Designing a nanobody against a Pedobacter antarcticus response regulatory domain

The target is a response regulatory domain-containing protein from Pedobacter antarcticus, and the binder is a 116-residue nanobody. All structures and binding effects described here are computed, not measured.

Target sequence: MKSTTTLNIVIVDDNLIYQRIISYSLKQNSYNILFQAENGQDCLDQLRQSVVLPHLIILDLDMPVMNGYDTAIHLKASWPAIKIIAYSSTEDPKAFQKIMANGADHFVSKGNDIQELIRKIAQLIIPEVNENIQNGWRKV

Starting design: EVKLVESGGGLVQPGGSLRLSCAASGSISSFMFIGWYRQTPGKQRDLVADIEADGTLYYGDSVKGRFTISRDNTKNTVYLQMNSLKPEDTAVYYCYGIGFSLKEYWGQGTQVTVSS

Computed backbone of the complex, before any changes:
Amino acid sequence: MKSTTTLNIVIVDDNLIYQRIISYSLKQNSYNILFQAENGQDCLDQLRQSVVLPHLIILDLDMPVMNGYDTAIHLKASWPAIKIIAYSSTEDPKAFQKIMANGADHFVSKGNDIQELIRKIAQLIIPEVNENIQNGWRKV
Amino acid sequence: EVKLVESGGGLVQPGGSLRLSCAASGSISSFMFIGWYRQTPGKQRDLVADIEADGTLYYGDSVKGRFTISRDNTKNTVYLQMNSLKPEDTAVYYCYGIGFSLKEYWGQGTQVTVSS
Repeated sequence: MKSTTTLNIVIVDDNLIYQRIISYSLKQNSYNILFQAENGQDCLDQLRQSVVLPHLIILDLDMPVMNGYDTAIHLKASWPAIKIIAYSSTEDPKAFQKIMANGADHFVSKGNDIQELIRKIAQLIIPEVNENIQNGWRKV
Repeated sequence: EVKLVESGGGLVQPGGSLRLSCAASGSISSFMFIGWYRQTPGKQRDLVADIEADGTLYYGDSVKGRFTISRDNTKNTVYLQMNSLKPEDTAVYYCYGIGFSLKEYWGQGTQVTVSS
């Protein structure tokens, strides 16, 4: 039985292939895609006009117009409740530290199986996922 | 290791038709997406059309209504039927696939030239 809560996710990526990959994988896992954006500025503009806010943004880092690092700063300033997963193939060795300092909740590398991203989404959005079985007790 | 080999390119007059084929050395049902990109000199590759694993079809705006993508899983082949061809369709056409492990596969390309 699917979840009784509709989980709204936004995809921010300037790469059409990755937008399609992420979109396909989210649909196969019964997540709702609220909208897709081509860069950080596009994301912010659409959020300002949206009646419904996402629970989660999947955020690329290397984008034209507004990159993911700057986007995360704006997102946390204006919509601090939205969770952020940075999803990037960046080769910048400081990328993880920088995006996490800017407010991302997780960082996932594009070089891995898409299921890694799906697992991180479940960890962030579904608070009663079977943490005791798969991830151990938080209090242990 | 899956290999993708294109065929069917060539010279055609405006308004004509061509059919491209992409033969895969392995099962095409294992791809998340499989289809076609094209590239004109000095430009980035553009997505023309692809087929998702669930059978959903995607077409780029410039080819919608003129091109038809299809596949034959028993022959591990993807087809691109190109009708009403325009000079702007002149490009190298690449078969492209991406699996669930996100490994990308590219063919060598086949030239399509639309010229009077």

Residues are numbered sequentially along each chain, not by an antibody scheme. The starting design sits against a helical face of the target. The binder's Met32 and Phe33 (CDR1) cover target Ile21 and Tyr24, with Phe33 also reaching Arg20. In CDR2, Asp50 and Glu52 form salt bridges with that arginine, and Tyr58 lies against it. In CDR3, Tyr96 meets target Ile17, Ile98 and Leu102 meet Ile21, and Phe100 meets Tyr24. Framework residues Tyr37 and Leu47 touch target Ile17 and Leu16, respectively. Every substitution is made in the binder and judged against the working design, the best one so far.

Trial 1. Phe33Lys replaces the ring lying on target Arg20, Ile21 and Tyr24, and Asp50Ser removes a salt bridge to Arg20. The predicted effect on binding is strongly unfavorable, and the pair is dropped. No reliable pose emerges. Adding a positive charge near the arginine while removing a negative one could explain this.

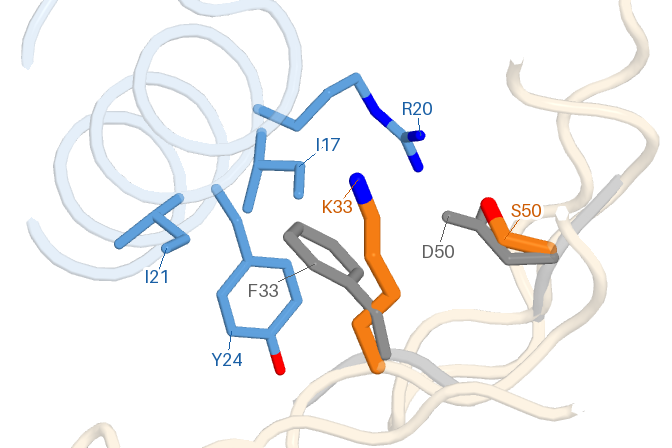
Phe33Lys and Asp50Ser overlaid on the earlier pose near target Ile17, Arg20, Ile21 and Tyr24, with old side chains gray, new ones orange and target residues blue. Here and below, any dashes link polar atoms that lie close in one sampled model; the discussion ignores those that don't recur across predictions.

Trial 2. Met32Leu alters a contact with target Ile21 and Tyr24, and Tyr58Gln one with Arg20. If you make both, predicted binding falls sharply, so neither is kept. The variant has no dependable placement on the target. Methionine's flexibility, tyrosine's flat ring or both may matter.

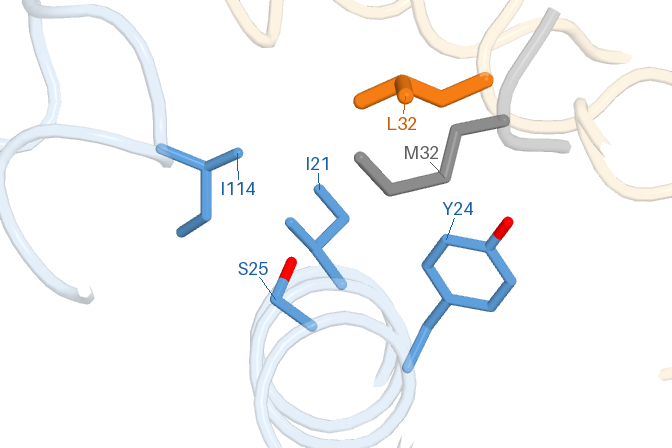
Met32Leu beside target Ile21, Tyr24, Ser25 and Ile114.

Trial 3. Gly99Asp and Glu104Gln change CDR3 residues that make no consistent target contact. Together they are predicted to be favorable for binding, and both enter the working design. Asp99 still has no lasting partner, but Gln104 and framework Trp106 now rest on target Ile17. A neutral amide probably sits beside this hydrophobic residue more easily than a carboxylate, though neither substitution is tested alone.

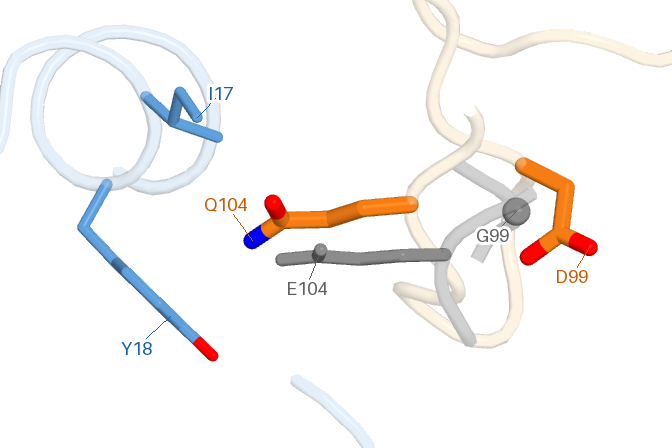
Glu104Gln and Gly99Asp, shown with target Ile17 and Tyr18.

Trial 4. Ile98Val shortens a CDR3 side chain now touching target Ile17 and Ile21, while Leu102Gly removes one touching Ile21 and Ile114. Relative to the working design, the modelled pair seems to favor complex formation greatly, and both are carried forward. Val98 keeps Ile21, and Gly102 only grazes the target. Binder Ser101 gains a backbone-to-backbone hydrogen bond with Ile114, Gln104 reaches Ile21, and Leu47 settles against Leu16. Less bulk may let the loop approach more closely.

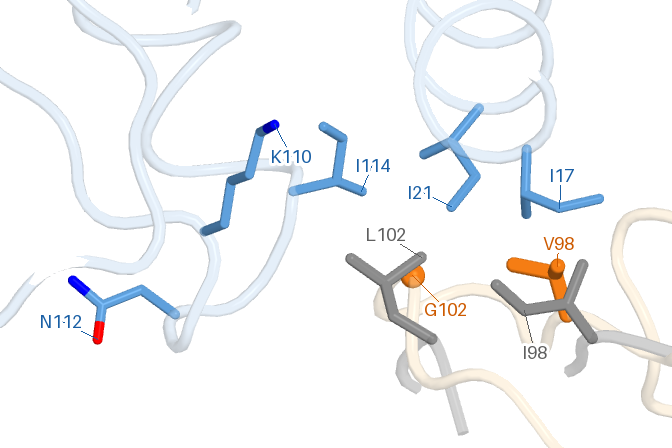
Leu102Gly and Ile98Val, shown with target Ile17, Ile21, Lys110, Asn112 and Ile114.

Trial 5. Phe33Tyr adds a hydroxyl to the ring against target Arg20, Ile21 and Tyr24, and Gly102Thr adds a side chain where glycine skims Ile21 and Ile114. Under these substitutions, the interface is expected to become much weaker, and the working design stands. No trustworthy pose is found. Either addition might crowd the interface.

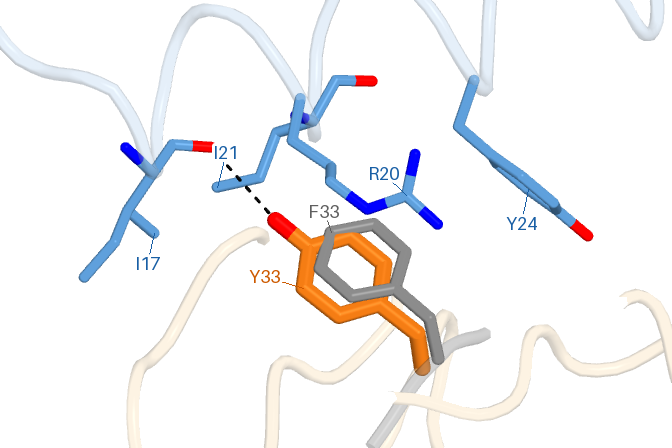
Phe33Tyr among target Ile17, Arg20, Ile21 and Tyr24.

Trial 6. Asp50Gly removes a salt bridge to target Arg20, and Gln104Asn shortens the side chain lying across Ile17 and Ile21. Carrying both, the binder forms a far weaker predicted interaction than the working design, so they are discarded. Its position on the target is uncertain. Lost charge pairing is a plausible cause, as is the shorter reach of asparagine.

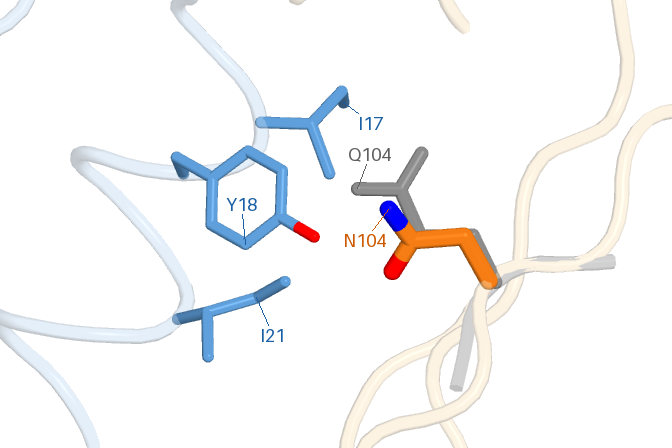
Gln104Asn overlaid on the earlier pose near target Ile17, Tyr18 and Ile21.

Trial 7. Tyr58Asn replaces the CDR2 ring against target Arg20, and Gly102Tyr puts a ring where glycine brushes Ile21 and Ile114. The computed call is strongly unfavorable, and neither is retained. Asn58 hardly reaches Arg20. Tyr102 does contact Ile114, but the Ser101 backbone hydrogen bond disappears, as do Leu47's contacts with target Leu16 and Arg20. The new bulk may hold the loop away, although losing Tyr58 could also be responsible.

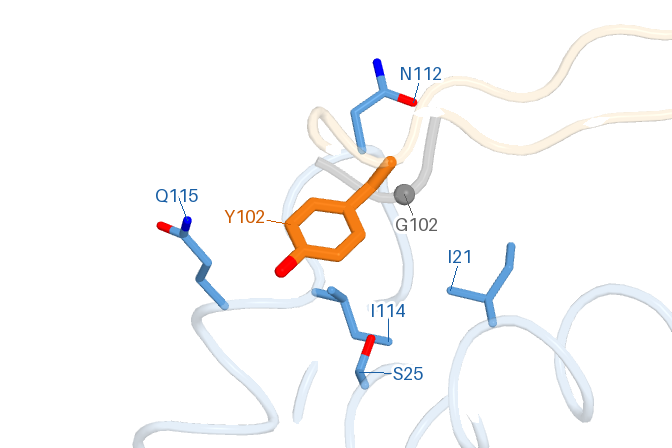
Gly102Tyr with target Ile21, Ser25, Asn112, Ile114 and Gln115.

Trial 8. Glu52Lys reverses the charge of a CDR2 residue that now bridges to target Arg20 and Lys27 and leans on Tyr24. With this substitution, predicted binding goes down, so Glu52 stays. Lys52 keeps the Tyr24 contact but neither salt bridge. Binder Tyr58, Tyr96 and Gln104 also lose contacts, while Ser101 picks up target Asp113. The basic patch probably repels the lysine.

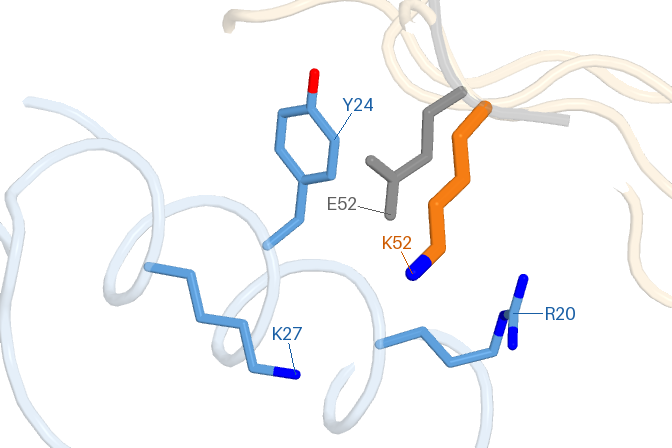
Glu52Lys facing target Arg20, Tyr24 and Lys27.

Trial 9. Asp50Asn neutralizes a salt-bridge partner of target Arg20 while preserving its shape. It is predicted to be highly unfavorable for binding and is set aside. Asn50 still hydrogen-bonds to Arg20, while binder Leu47 loses target Leu16. The charge itself appears to matter, consistent with the trials that included serine or glycine here.

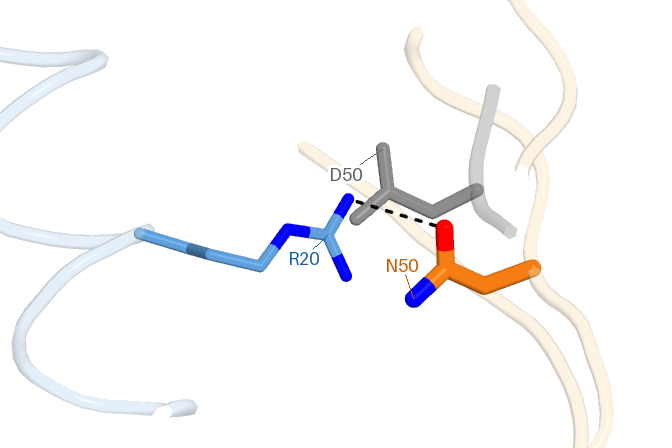
Asp50Asn next to target Arg20.

Trial 10. Phe33Asp puts an acid in place of the ring touching target Arg20, Ile21 and Tyr24. In the model, it seems to disfavor complex formation severely, and the working design is unchanged. No credible pose remains. Despite the nearby arginine, this position probably needs a nonpolar group to cover Ile21.

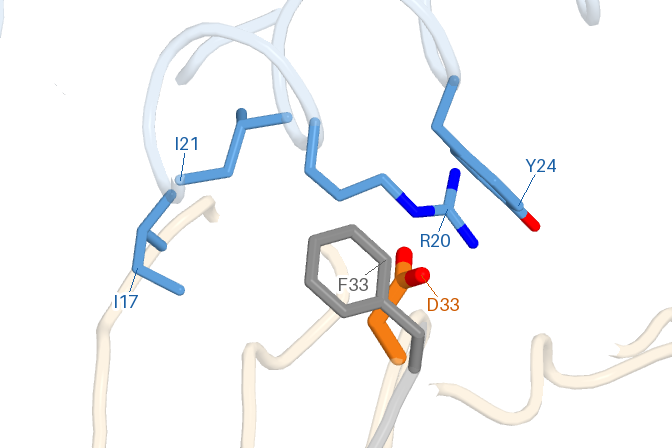
Phe33Asp overlaid on the earlier pose near target Ile17, Arg20, Ile21 and Tyr24.

Trial 11. Phe33Leu exchanges the same ring, on target Arg20, Ile21 and Tyr24, for a smaller aliphatic group. The interface is expected to become stronger, and Leu33 joins the working design. It keeps Arg20 and Ile21 but gives up Tyr24. The contacts alone do not explain the gain; leucine may fit the space better while staying nonpolar.

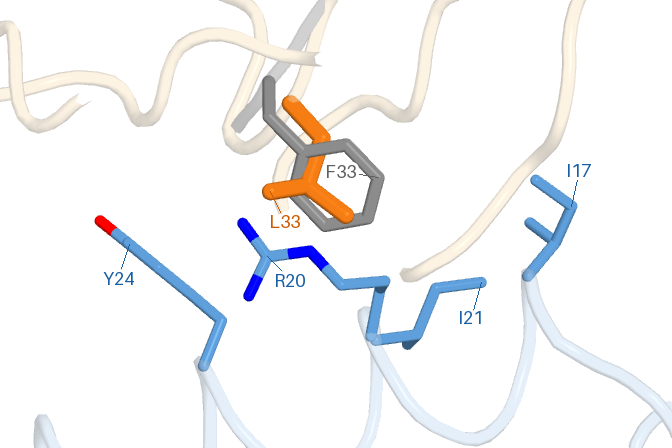
Phe33Leu among target Ile17, Arg20, Ile21 and Tyr24.

Trial 12. Ala53Val enlarges a CDR2 residue that just grazes target Tyr24. The predicted interaction roughly matches that of the working design, so Ala53 remains. Val53 lies more fully against Tyr24, but this apparently peripheral contact brings no clear benefit.

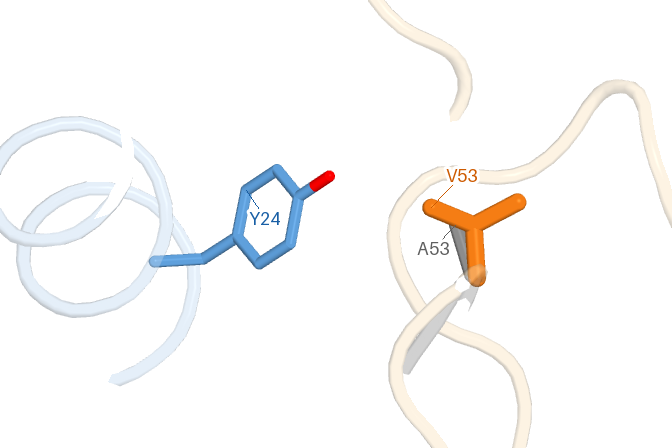
Ala53Val beside target Tyr24.

Trial 13. Leu33Phe restores the ring where leucine touches target Arg20 and Ile21, and Gln104Arg replaces the amide on Ile17 and Ile21. The computed verdict is strongly unfavorable, and both are rejected. Phe33 keeps leucine's partners, but Arg104 only skims target Ile17 and Tyr18. Binder Leu47 loses Arg20, and Glu52 loses its bridge to Lys27. Undoing trial 11 probably costs something, and a long, charged side chain may suit the isoleucines poorly.

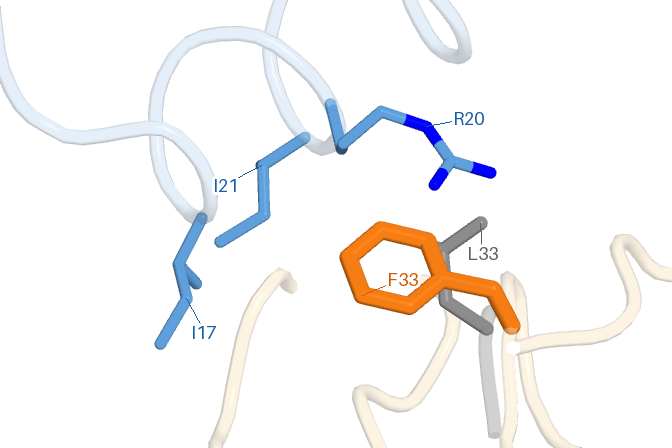
Leu33Phe with target Ile17, Arg20 and Ile21.

Trial 14. Tyr96Asp replaces the CDR3 ring resting on target Ile17. If you make this substitution, predicted binding declines, so Tyr96 is kept. Asp96 holds no steady contact, probably because a short, charged side chain offers little to an isoleucine.

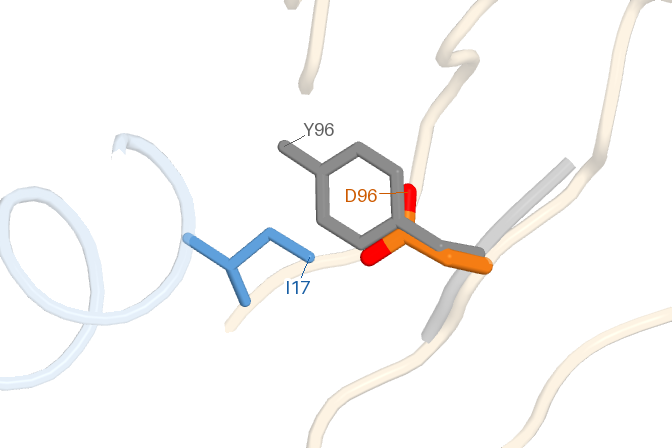
Tyr96Asp near target Ile17.

Trial 15. Leu33Phe again changes the contact with target Arg20 and Ile21, this time alongside Tyr96Thr at the contact with Ile17. The pair is predicted to be about neutral for binding and is not adopted. Thr96 retains Ile17, which Phe33 and Val98 now also reach, while binder Leu47 loses target Leu16 and Arg20. Gains and losses may cancel, and a ring at position 96 seems dispensable in this combination.

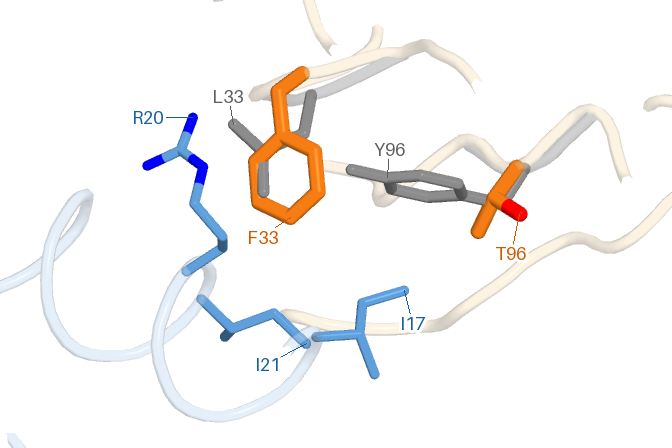
Leu33Phe and Tyr96Thr, shown with target Ile17, Arg20 and Ile21.

The best design overall comes from trial 11 and carries Phe33Leu, Ile98Val, Gly99Asp, Leu102Gly and Glu104Gln. It is predicted to bind far better than the starting design, and its interface is modelled with confidence.

Final design: EVKLVESGGGLVQPGGSLRLSCAASGSISSFMLIGWYRQTPGKQRDLVADIEADGTLYYGDSVKGRFTISRDNTKNTVYLQMNSLKPEDTAVYYCYGVDFSGKQYWGQGTQVTVSS

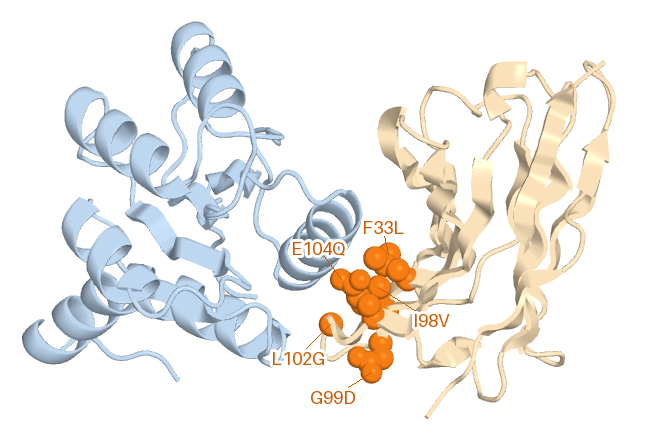
The whole final complex, with the target pale blue, the binder pale orange and side chains that differ from the start as orange spheres.

Against this target, the predictions favor acids at binder positions 50 and 52, facing the basic patch of Arg20 and Lys27. Along target Ile17, Ile21 and Tyr24, they favor uncharged side chains: leucine at 33, where it does better than phenylalanine, supported by Met32, Tyr37, Val98, Phe100, Gln104, Trp106, and tyrosine or perhaps threonine at 96. They also favor a compact CDR3, with Gly102 beside the backbone hydrogen bond from Ser101 to target Ile114. Support for positions 32, 58, 98, 99, 102 and 104 comes only from paired substitutions, and positions 37, 100 and 106 are untested.

The predictions argue against neutralizing Asp50, reversing the charge at 52, or placing an acid at 33 or 96. More tentatively, they discourage charge at 104, bulk at 102 and loss of the Tyr58 ring beside target Arg20.